# Reviewing a nanobody against a bacterial thiamine-binding protein domain

A methionine projected from a helix at the site studied here, with isoleucines nearby and a strand alongside offering backbone hydrogen bonds. The target was a bacterial thiamine-binding protein domain-containing protein, possibly just one domain of it, and the binder was a 121-residue nanobody. Every structure and every gain or loss described here was calculated, and none was measured.

Target sequence: MKVMIQVSVYPLGTEKIGERVMEAIQAISDMGLETFTNPMSTTISCELEDGLEALGKMYRAIGQDGKAIMNVTVSNACG

Starting nanobody: QVQLVESGGRLVQTGGSLRLSCAASGDTDSIFIVGWFRQAPGKEREFVAAILWSGGSPYYADSVAGRFTISRDNAKNTVALQMNSLKPEDTAIYYCAAHLNGERGKIYGYWGQGTQVTVSS

Computed backbone of the complex, before any changes:
């Protein structure tokens, strides 16, 4: 099942937001995913199972260094 | 489109230091992340370090943390990798790569041709 996944991360209690974003991106950088990045979020075009794996890797990476919120929208209707 | 050119690779002795440079040209305002990767003969390419194009948030692989420093020259479209306390296992071709905003593609969609670093005992 092909999906589009929009992901935004919001590290809590830190001024080092860029480091958390970097950790999240690096956690999935070797998965060969088709992405579109803007300042507010990253969109991933993938098979559903690959997208779920990517979300898990991203959240584990940012959760090691503190508390964070990750907003996720999953759609099969974007094209 | 972005073009990346690495420079500074050479032969150095164990314990030595070396500074690599990555020059970016083209649509450099779209760059979000620049990273350094390396590949030794017969091995898979591995991540070394990355930095935001804005100049902050350096991130390092565990194998180089504390020895390597990534930085961006704010006055130029370059990213540097300062490599200290070099070991024979650091021998590899070092590649610069960029991840862009506002463009569909793979994370690190743009790559340089590489620069050879050789660390002798």
């Amino acid at each position: 099942m092909k999906v589009m996944i929009q992901v935004s991360v919001y590290p809590l209690g830190t001024e080092k937001i860029g480091e958390r974003v970097m950790e999240a991106i690096q956690a999935i950088s070797d998965m060969g995913l088709e992405t579109f990045t803007n300042p507010m979020s990253t969109t991933i075009s993938c098979e559903l199972e690959d997208g779920l794996e990517a979300l898990g890797k991203m959240y584990r990476a940012i959760g090691q260094d503190g508390k964070a919120i990750m907003n996720v929208t999953v759609s099969n209707a974007c094209g | 489109q972005v073009q990346l050119v690495e420079s500074g690779g050479r032969l150095v002795q164990t314990g030595g230091s070396l500074r690599l440079s990555c020059a970016a040209s083209g649509d450099t305002d779209s760059i979000f992340i620049v990273g350094w990767f390396r590949q030794a003969p017969g091995k898979e390419r591995e991540f070394v370090a990355a930095i935001l194009w804005s100049g902050g948030s350096p991130y390092y692989a565990d194998s180089v943390a504390g020895r390597f420093t990534i930085s961006r020259d704010n006055a130029k479209n370059t990213v540097a990798l300062q490599m200290n306390s070099l070991k024979p296992e650091d021998t590899a071709i070092y590649y610069c790569a960029a991840h862009l905003n506002g463009e569909r593609g793979k994370i690190y969609g743009y790559w340089g041709q590489g620069t050879q670093v050789t660390v002798s005992s």

Residues are numbered sequentially along each chain, without an antibody numbering scheme. Initially, the binder's CDR1 and CDR2 gathered around target Met22, while CDR3 followed the strand at target Thr35 and Thr37 and reached back to the helix. Each mutant was compared with the template, meaning the best design up to that point. All replacements were in the binder.

## Tyr59Trp + Gly105Phe

With Tyr59Trp + Gly105Phe, the predicted hold on the target was far looser, and the starting design remained the template. Tyr59 in CDR2 had rested on target Met22, Glu23 and Gln26, while the backbone of Gly105 in CDR3 had hydrogen-bonded to target Glu34 and Thr35. The mutant could not be placed reliably. A phenyl ring may not have fitted so close to the strand, though the larger ring at 59 could also have interfered.

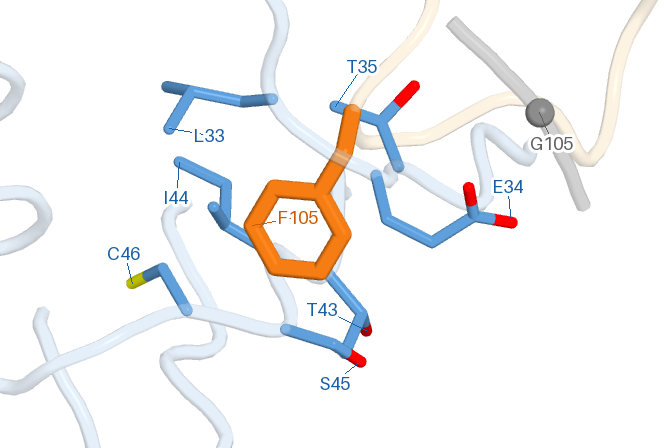
Gly105Phe laid onto the earlier pose near target Glu34, Thr35 and Ser45, with the old side chain gray, the new one orange and target residues blue. The close-ups each come from a single predicted structure, whose polar contacts are dashed; only those that persist from model to model count as bonds in the text.

## Ser57Glu + Asn101Leu

Predicted binding went up sharply with Ser57Glu + Asn101Leu, and this mutant became the template. Ser57 in CDR2 had touched target Gly18 and Glu19. Glutamate kept a hydrogen bond involving Glu19 and added a salt bridge to target Lys16. In CDR3, Asn101 had only grazed the strand, whereas leucine settled against target Thr37 and Asn38. Charge pairing and added nonpolar contact were both plausible contributors.

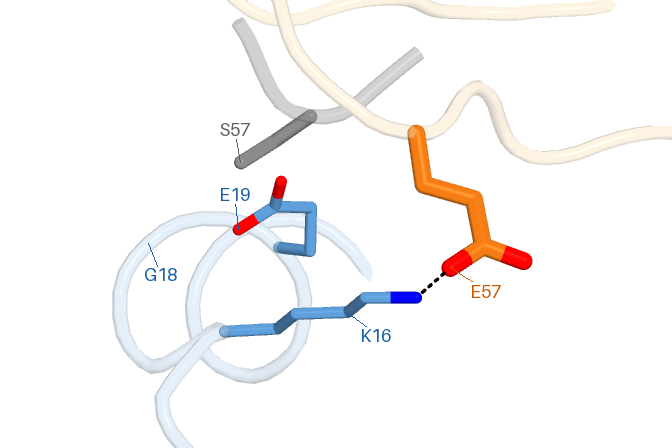
Ser57Glu beside target Lys16, Gly18 and Glu19.

## Pro58Leu + His99Leu

Pro58Leu + His99Leu rendered the binder much less potent in the prediction, so the template stood. His99 in CDR3 had bridged helix and strand, lying against target Ile25 and hydrogen-bonding to target Thr37. Pro58 in CDR2 had scarcely reached target Met22. No trustworthy pose emerged for the mutant. Leucine could not supply histidine's side-chain hydrogen bond, and removing proline may have loosened CDR2.

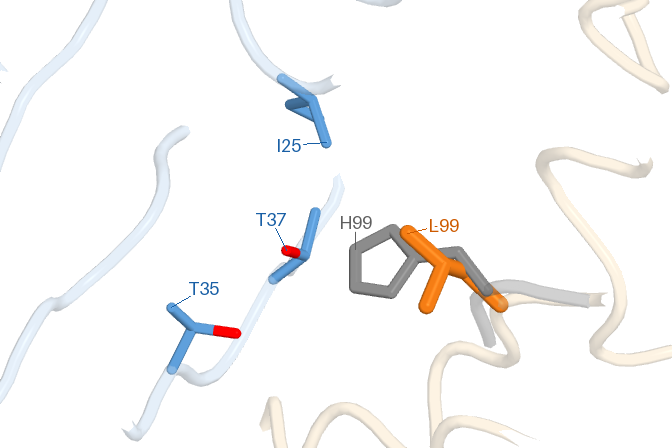
His99Leu laid onto the earlier pose near target Ile25, Thr35 and Thr37.

## Ile33Arg + Gly102Leu

Ile33Arg + Gly102Leu was predicted to make the nanobody bind far worse and was dropped. In CDR1, arginine still touched target Met22 and Ile25, as isoleucine had, but brought a charge to a nonpolar patch. Leu102 in CDR3 kept glycine's backbone bond to target Thr37 and added contact with target Phe36 and Asn38. Meanwhile, binder Phe32 lost target Val21 and Ile25, suggesting that the extra bulk had disturbed the fit on the helix.

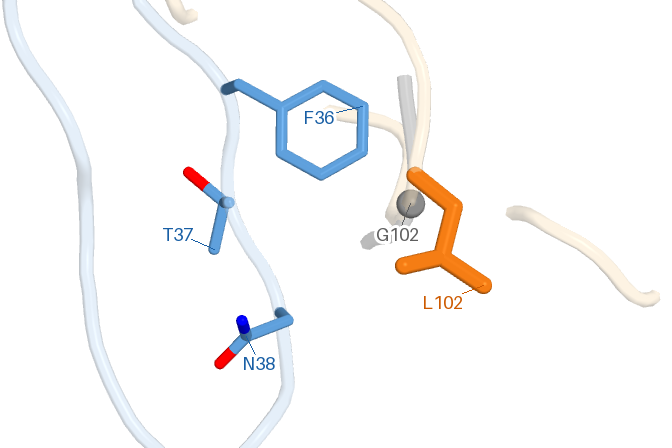
Gly102Leu beside target Phe36, Thr37 and Asn38.

## Phe32Trp + Glu57Lys

The calculation for Phe32Trp + Glu57Lys suggested poorer binding, leaving the template unchanged. Tryptophan in CDR1 met the same target residues as phenylalanine: Val21, Ile25 and Thr37. Lys57 retained a backbone hydrogen bond to target Glu19 but gave up the salt bridge with target Lys16. The charge reversal was the more visible liability, although binder His99 and Arg104 also each lost a packing contact.

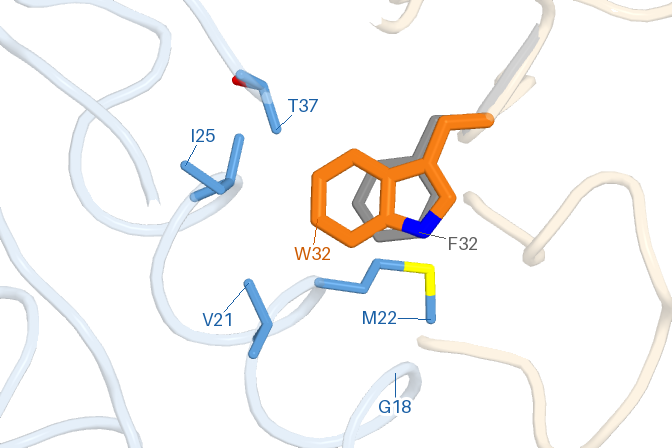
Phe32Trp among target Val21, Met22, Ile25 and Thr37.

## Glu57Ser + Ile107Leu

Under Glu57Ser + Ile107Leu, the modelled hold became much looser, and neither replacement was kept. Returning to serine removed the salt bridge to target Lys16 and the bond to Glu19, leaving contact with Gly18. In CDR3, leucine occupied isoleucine's place among target Ile25, Ile28, Ser29 and Thr35. Losing the acid offered the simplest explanation, but different branching at 107 might have spoiled the fit without changing its neighbours.

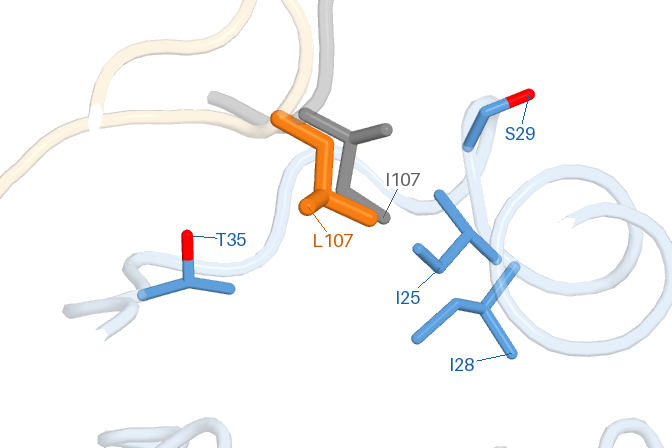
Ile107Leu among target Ile25, Ile28, Ser29 and Thr35.

## Leu52Arg + Tyr59Gly

Expected binding went down with Leu52Arg + Tyr59Gly, and the template was retained. In CDR2, arginine kept leucine's contacts with target Gly18 and Met22 but lost Glu19. Glycine removed the ring that had covered target Glu23 and Gln26, and itself only brushed Met22. Binder Glu57 also lost its salt bridge. The loop probably suffered from covering less of the helix, from placing a charge against methionine, or from both.

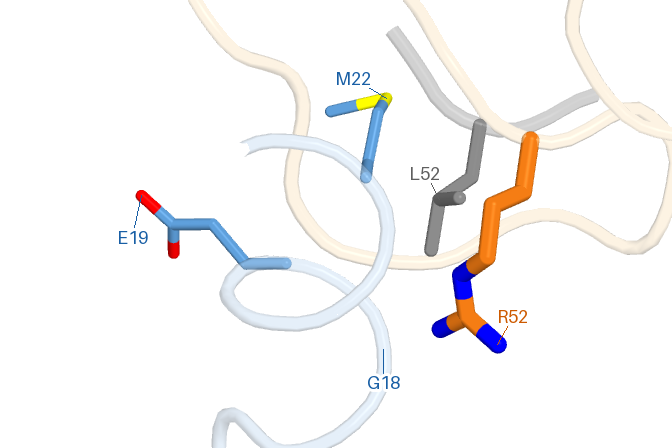
Leu52Arg beside target Gly18, Glu19 and Met22.

## Arg104Gly + Gly105Pro

Relative to the template, Arg104Gly + Gly105Pro left the binder far less potent by prediction and was discarded. In CDR3, Arg104 had leaned on target Glu34 and hydrogen-bonded to target Ser45, while Gly105 had paired with the backbone of target Thr35. The mutant's position on the target was uncertain. Glycine removed the arginine's reach, and proline, with its constrained ring and no amide hydrogen, probably disrupted the strand pairing.

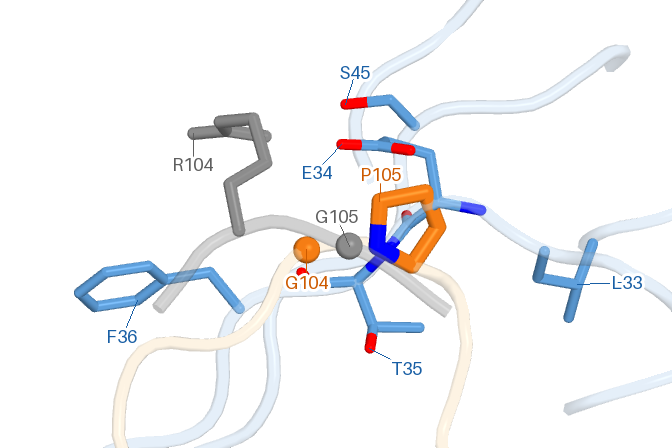
Arg104Gly + Gly105Pro laid onto the earlier pose near target Glu34, Thr35 and Ser45.

## Leu52Met + Leu101Gly

Leu52Met + Leu101Gly made the modelled nanobody bind worse, so it was set aside. Methionine preserved contact with target Gly18 and Met22, though not Glu19. Gly101 abandoned leucine's packing on target Thr37 and Asn38, retaining only a faint touch on Thr37. Binder Glu57 lost its salt bridge too. Stripping the side chain from 101 looked the likelier cost, but the pair was not separated.

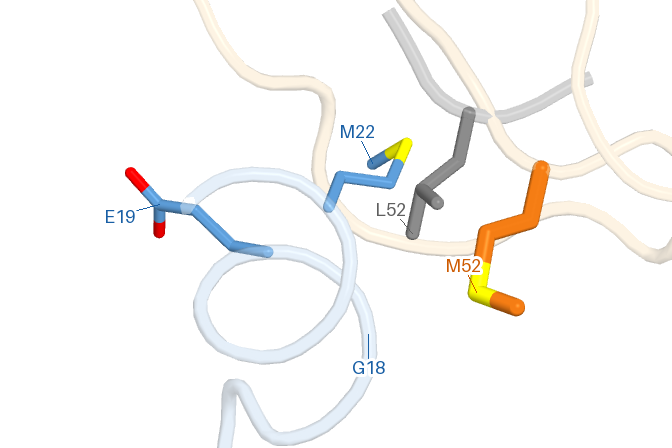
Leu52Met beside target Gly18, Glu19 and Met22.

## Glu103Val + Tyr108Trp

For Glu103Val + Tyr108Trp, the calculation suggested better binding, and the mutant became the template. Both positions lay in CDR3. Valine, like glutamate, hardly touched the target strand. Tryptophan kept tyrosine's hydrogen bond to target Gln26 but lost its packing on Gln26 and Ser29. Binder Tyr59 gained target Glu19 and Met22, while CDR1 shed some helix contacts. These exchanges did not clearly explain the gain, though removing an acid near target Glu34 might have helped.

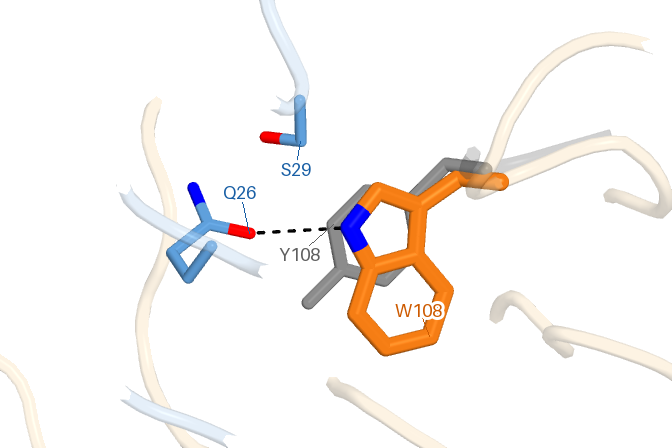
Tyr108Trp beside target Gln26 and Ser29.

## Leu52Ser + Ile107Thr

Leu52Ser + Ile107Thr greatly loosened the predicted hold and was not carried forward. Ser52 still touched target Met22 but no longer Gly18. Thr107 kept target Ile25 and Ser29 while losing Ile28 and Thr35. Both replacements put a smaller, polar side chain where a hydrophobic one had sat, probably leaving the helix less well covered. Binder Phe32 regained target Val21 and Ile25, evidently without compensating.

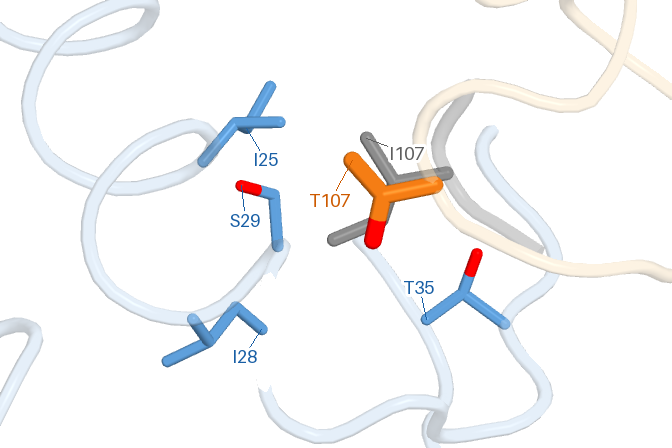
Ile107Thr near target Ile25, Ile28, Ser29 and Thr35.

## Ile51Val + Glu57Lys

Computed binding fell with Ile51Val + Glu57Lys, and the template stayed. Position 51 in CDR2 was only marginally in contact with target Met22 before and after. Glu57 had rested against target Lys16 in this template. Lysine lost that contact and, despite a backbone bond to target Glu19, came close to the like charge of target Arg20. This second decline with Lys57 supported electrostatic repulsion as a cause.

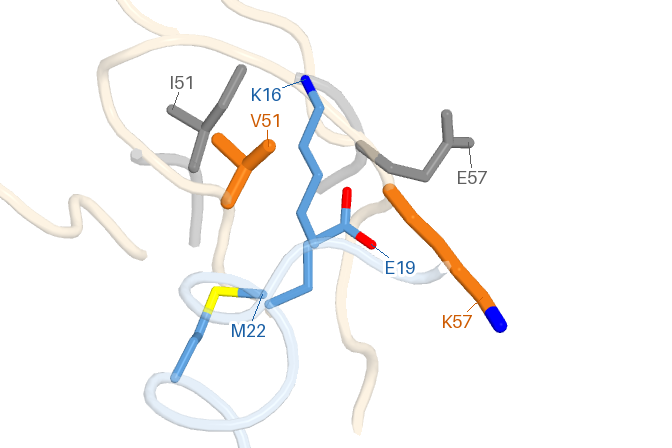
Ile51Val + Glu57Lys near target Lys16, Glu19 and Met22.

## Phe32Tyr + Leu52Met

Phe32Tyr + Leu52Met rendered the binder more potent in the model and supplied the next template. Tyrosine lay against target Thr37 just as phenylalanine had. Met52 kept target Gly18 and Met22 and also reached Val21, perhaps because its flexible chain followed the helix surface more closely. Methionine's success alongside Leu101 pointed toward Leu101Gly as the earlier liability, although the template and partner replacement differed.

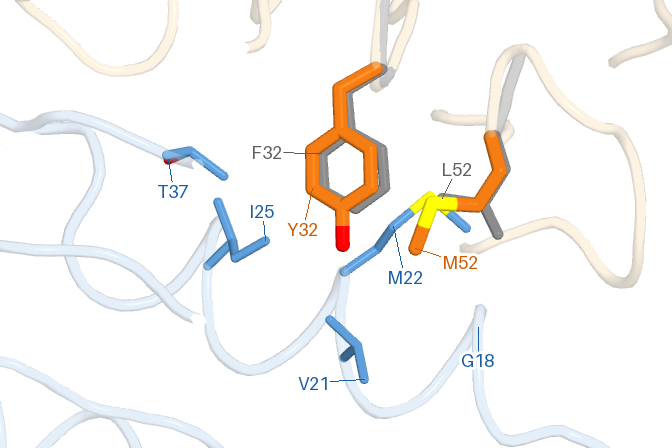
Phe32Tyr + Leu52Met near target Gly18, Val21, Met22 and Thr37.

## Met52Ile + Leu101Gly

With Met52Ile + Leu101Gly, the nanobody was expected to bind far worse, and both replacements were rejected. Isoleucine held target Gly18 and Met22 but fell short of Val21. Glycine again surrendered the packing on target Thr37 and Asn38. Both mutants containing Gly101 had now declined, consistent with a need for a side chain there, and branching at 52 may have added to the loss.

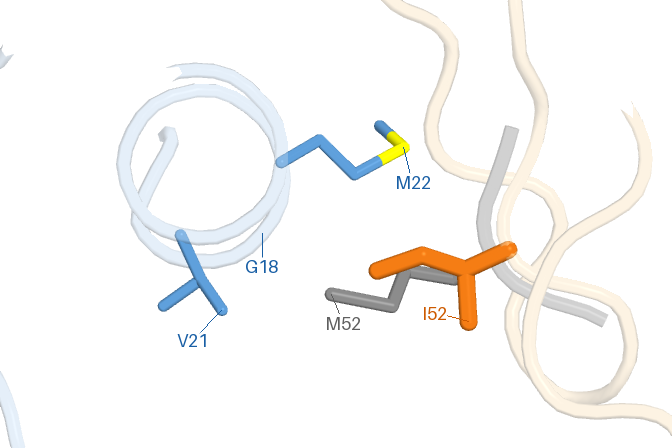
Met52Ile near target Gly18, Val21 and Met22.

## Ile33Thr + Gly55Asp

Modelling Ile33Thr + Gly55Asp suggested improved binding, and the pair was adopted. Threonine maintained isoleucine's contact with target Met22, while position 55 in CDR2 had no persistent target contact as either residue. Binder Glu57 gained hydrogen bonds to the backbone of target Gly18 and Glu19, although binder Met52 lost target Val21. The benefit may have been indirect, with CDR2 settling differently at the start of the helix.

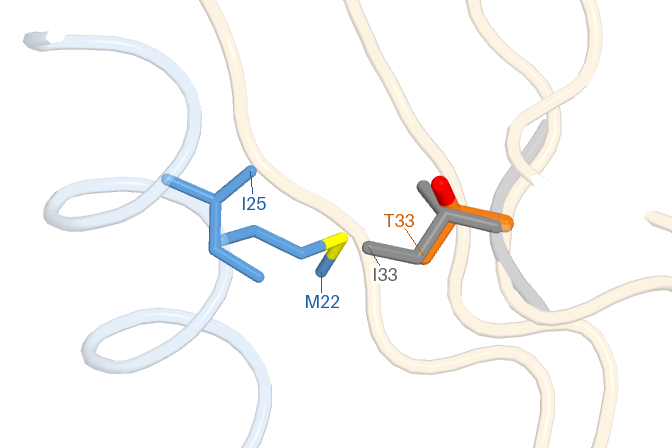
Ile33Thr near target Met22 and Ile25.

## Glu57Tyr + Tyr59Phe

The predicted hold was far looser with Glu57Tyr + Tyr59Phe, so the template stood. Glu57 had contacted target Lys16 and bonded to the backbone of Gly18 and Glu19, whereas tyrosine merely skimmed target Glu15 and Met22. Phe59 retained target Met22, Glu23 and Gln26 but lost Glu19. The loss of the carboxylate's network was probably the larger cost, though the missing hydroxyl at 59 could have contributed.

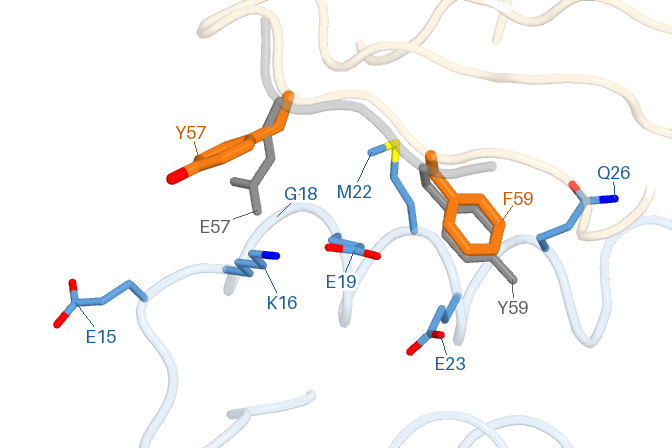
Glu57Tyr + Tyr59Phe near target Lys16, Gly18, Glu19, Met22 and Gln26.

## The final design and what the target favored

The best design was the template established by Ile33Thr + Gly55Asp. It carried Phe32Tyr + Ile33Thr + Leu52Met + Gly55Asp + Ser57Glu + Asn101Leu + Glu103Val + Tyr108Trp. Its interface was modelled with confidence, and its predicted binding far exceeded that of the start.

Final nanobody: QVQLVESGGRLVQTGGSLRLSCAASGDTDSIYTVGWFRQAPGKEREFVAAIMWSDGEPYYADSVAGRFTISRDNAKNTVALQMNSLKPEDTAIYYCAAHLLGVRGKIWGYWGQGTQVTVSS

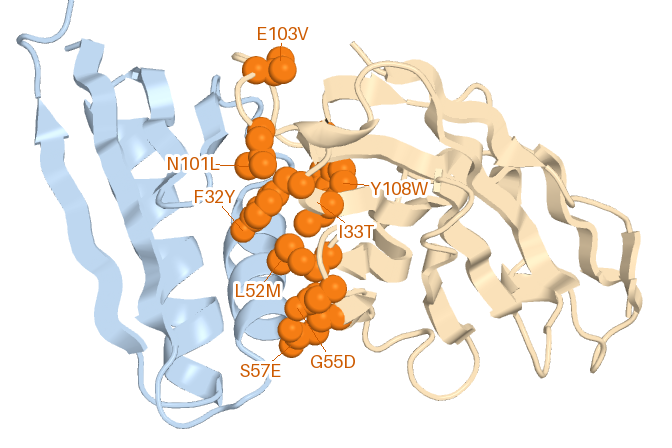
The whole final complex, with the target pale blue, the binder pale orange and side chains that differ from the start as orange spheres.

Because replacements came in pairs, individual preferences remained inferences. On the helix, the predictions favored surrounding target Met22 with uncharged side chains: threonine at binder position 33, methionine at 52 and tyrosine at 59. They favored glutamate at 57, beside target Lys16 and the backbone of Gly18 and Glu19. Binder Ile107 provided a hydrophobic wedge between target Ile25, Ile28 and Thr35, while Trp108 hydrogen-bonded to target Gln26 and Ser29.

Along the strand, the predictions favored keeping binder Gly102 and Gly105 paired with the backbone of target Thr37 and Thr35. Around target Thr37, binder His99 supplied a hydrogen bond and Tyr32 and Leu101 supplied packing. Binder Arg104 formed a salt bridge with target Glu34.

The changes to avoid, on these predictions, were bulk or proline at the CDR3 glycines, arginine against target Met22, loss of the acid at 57, and small side chains at 52, 59, 101 or 107.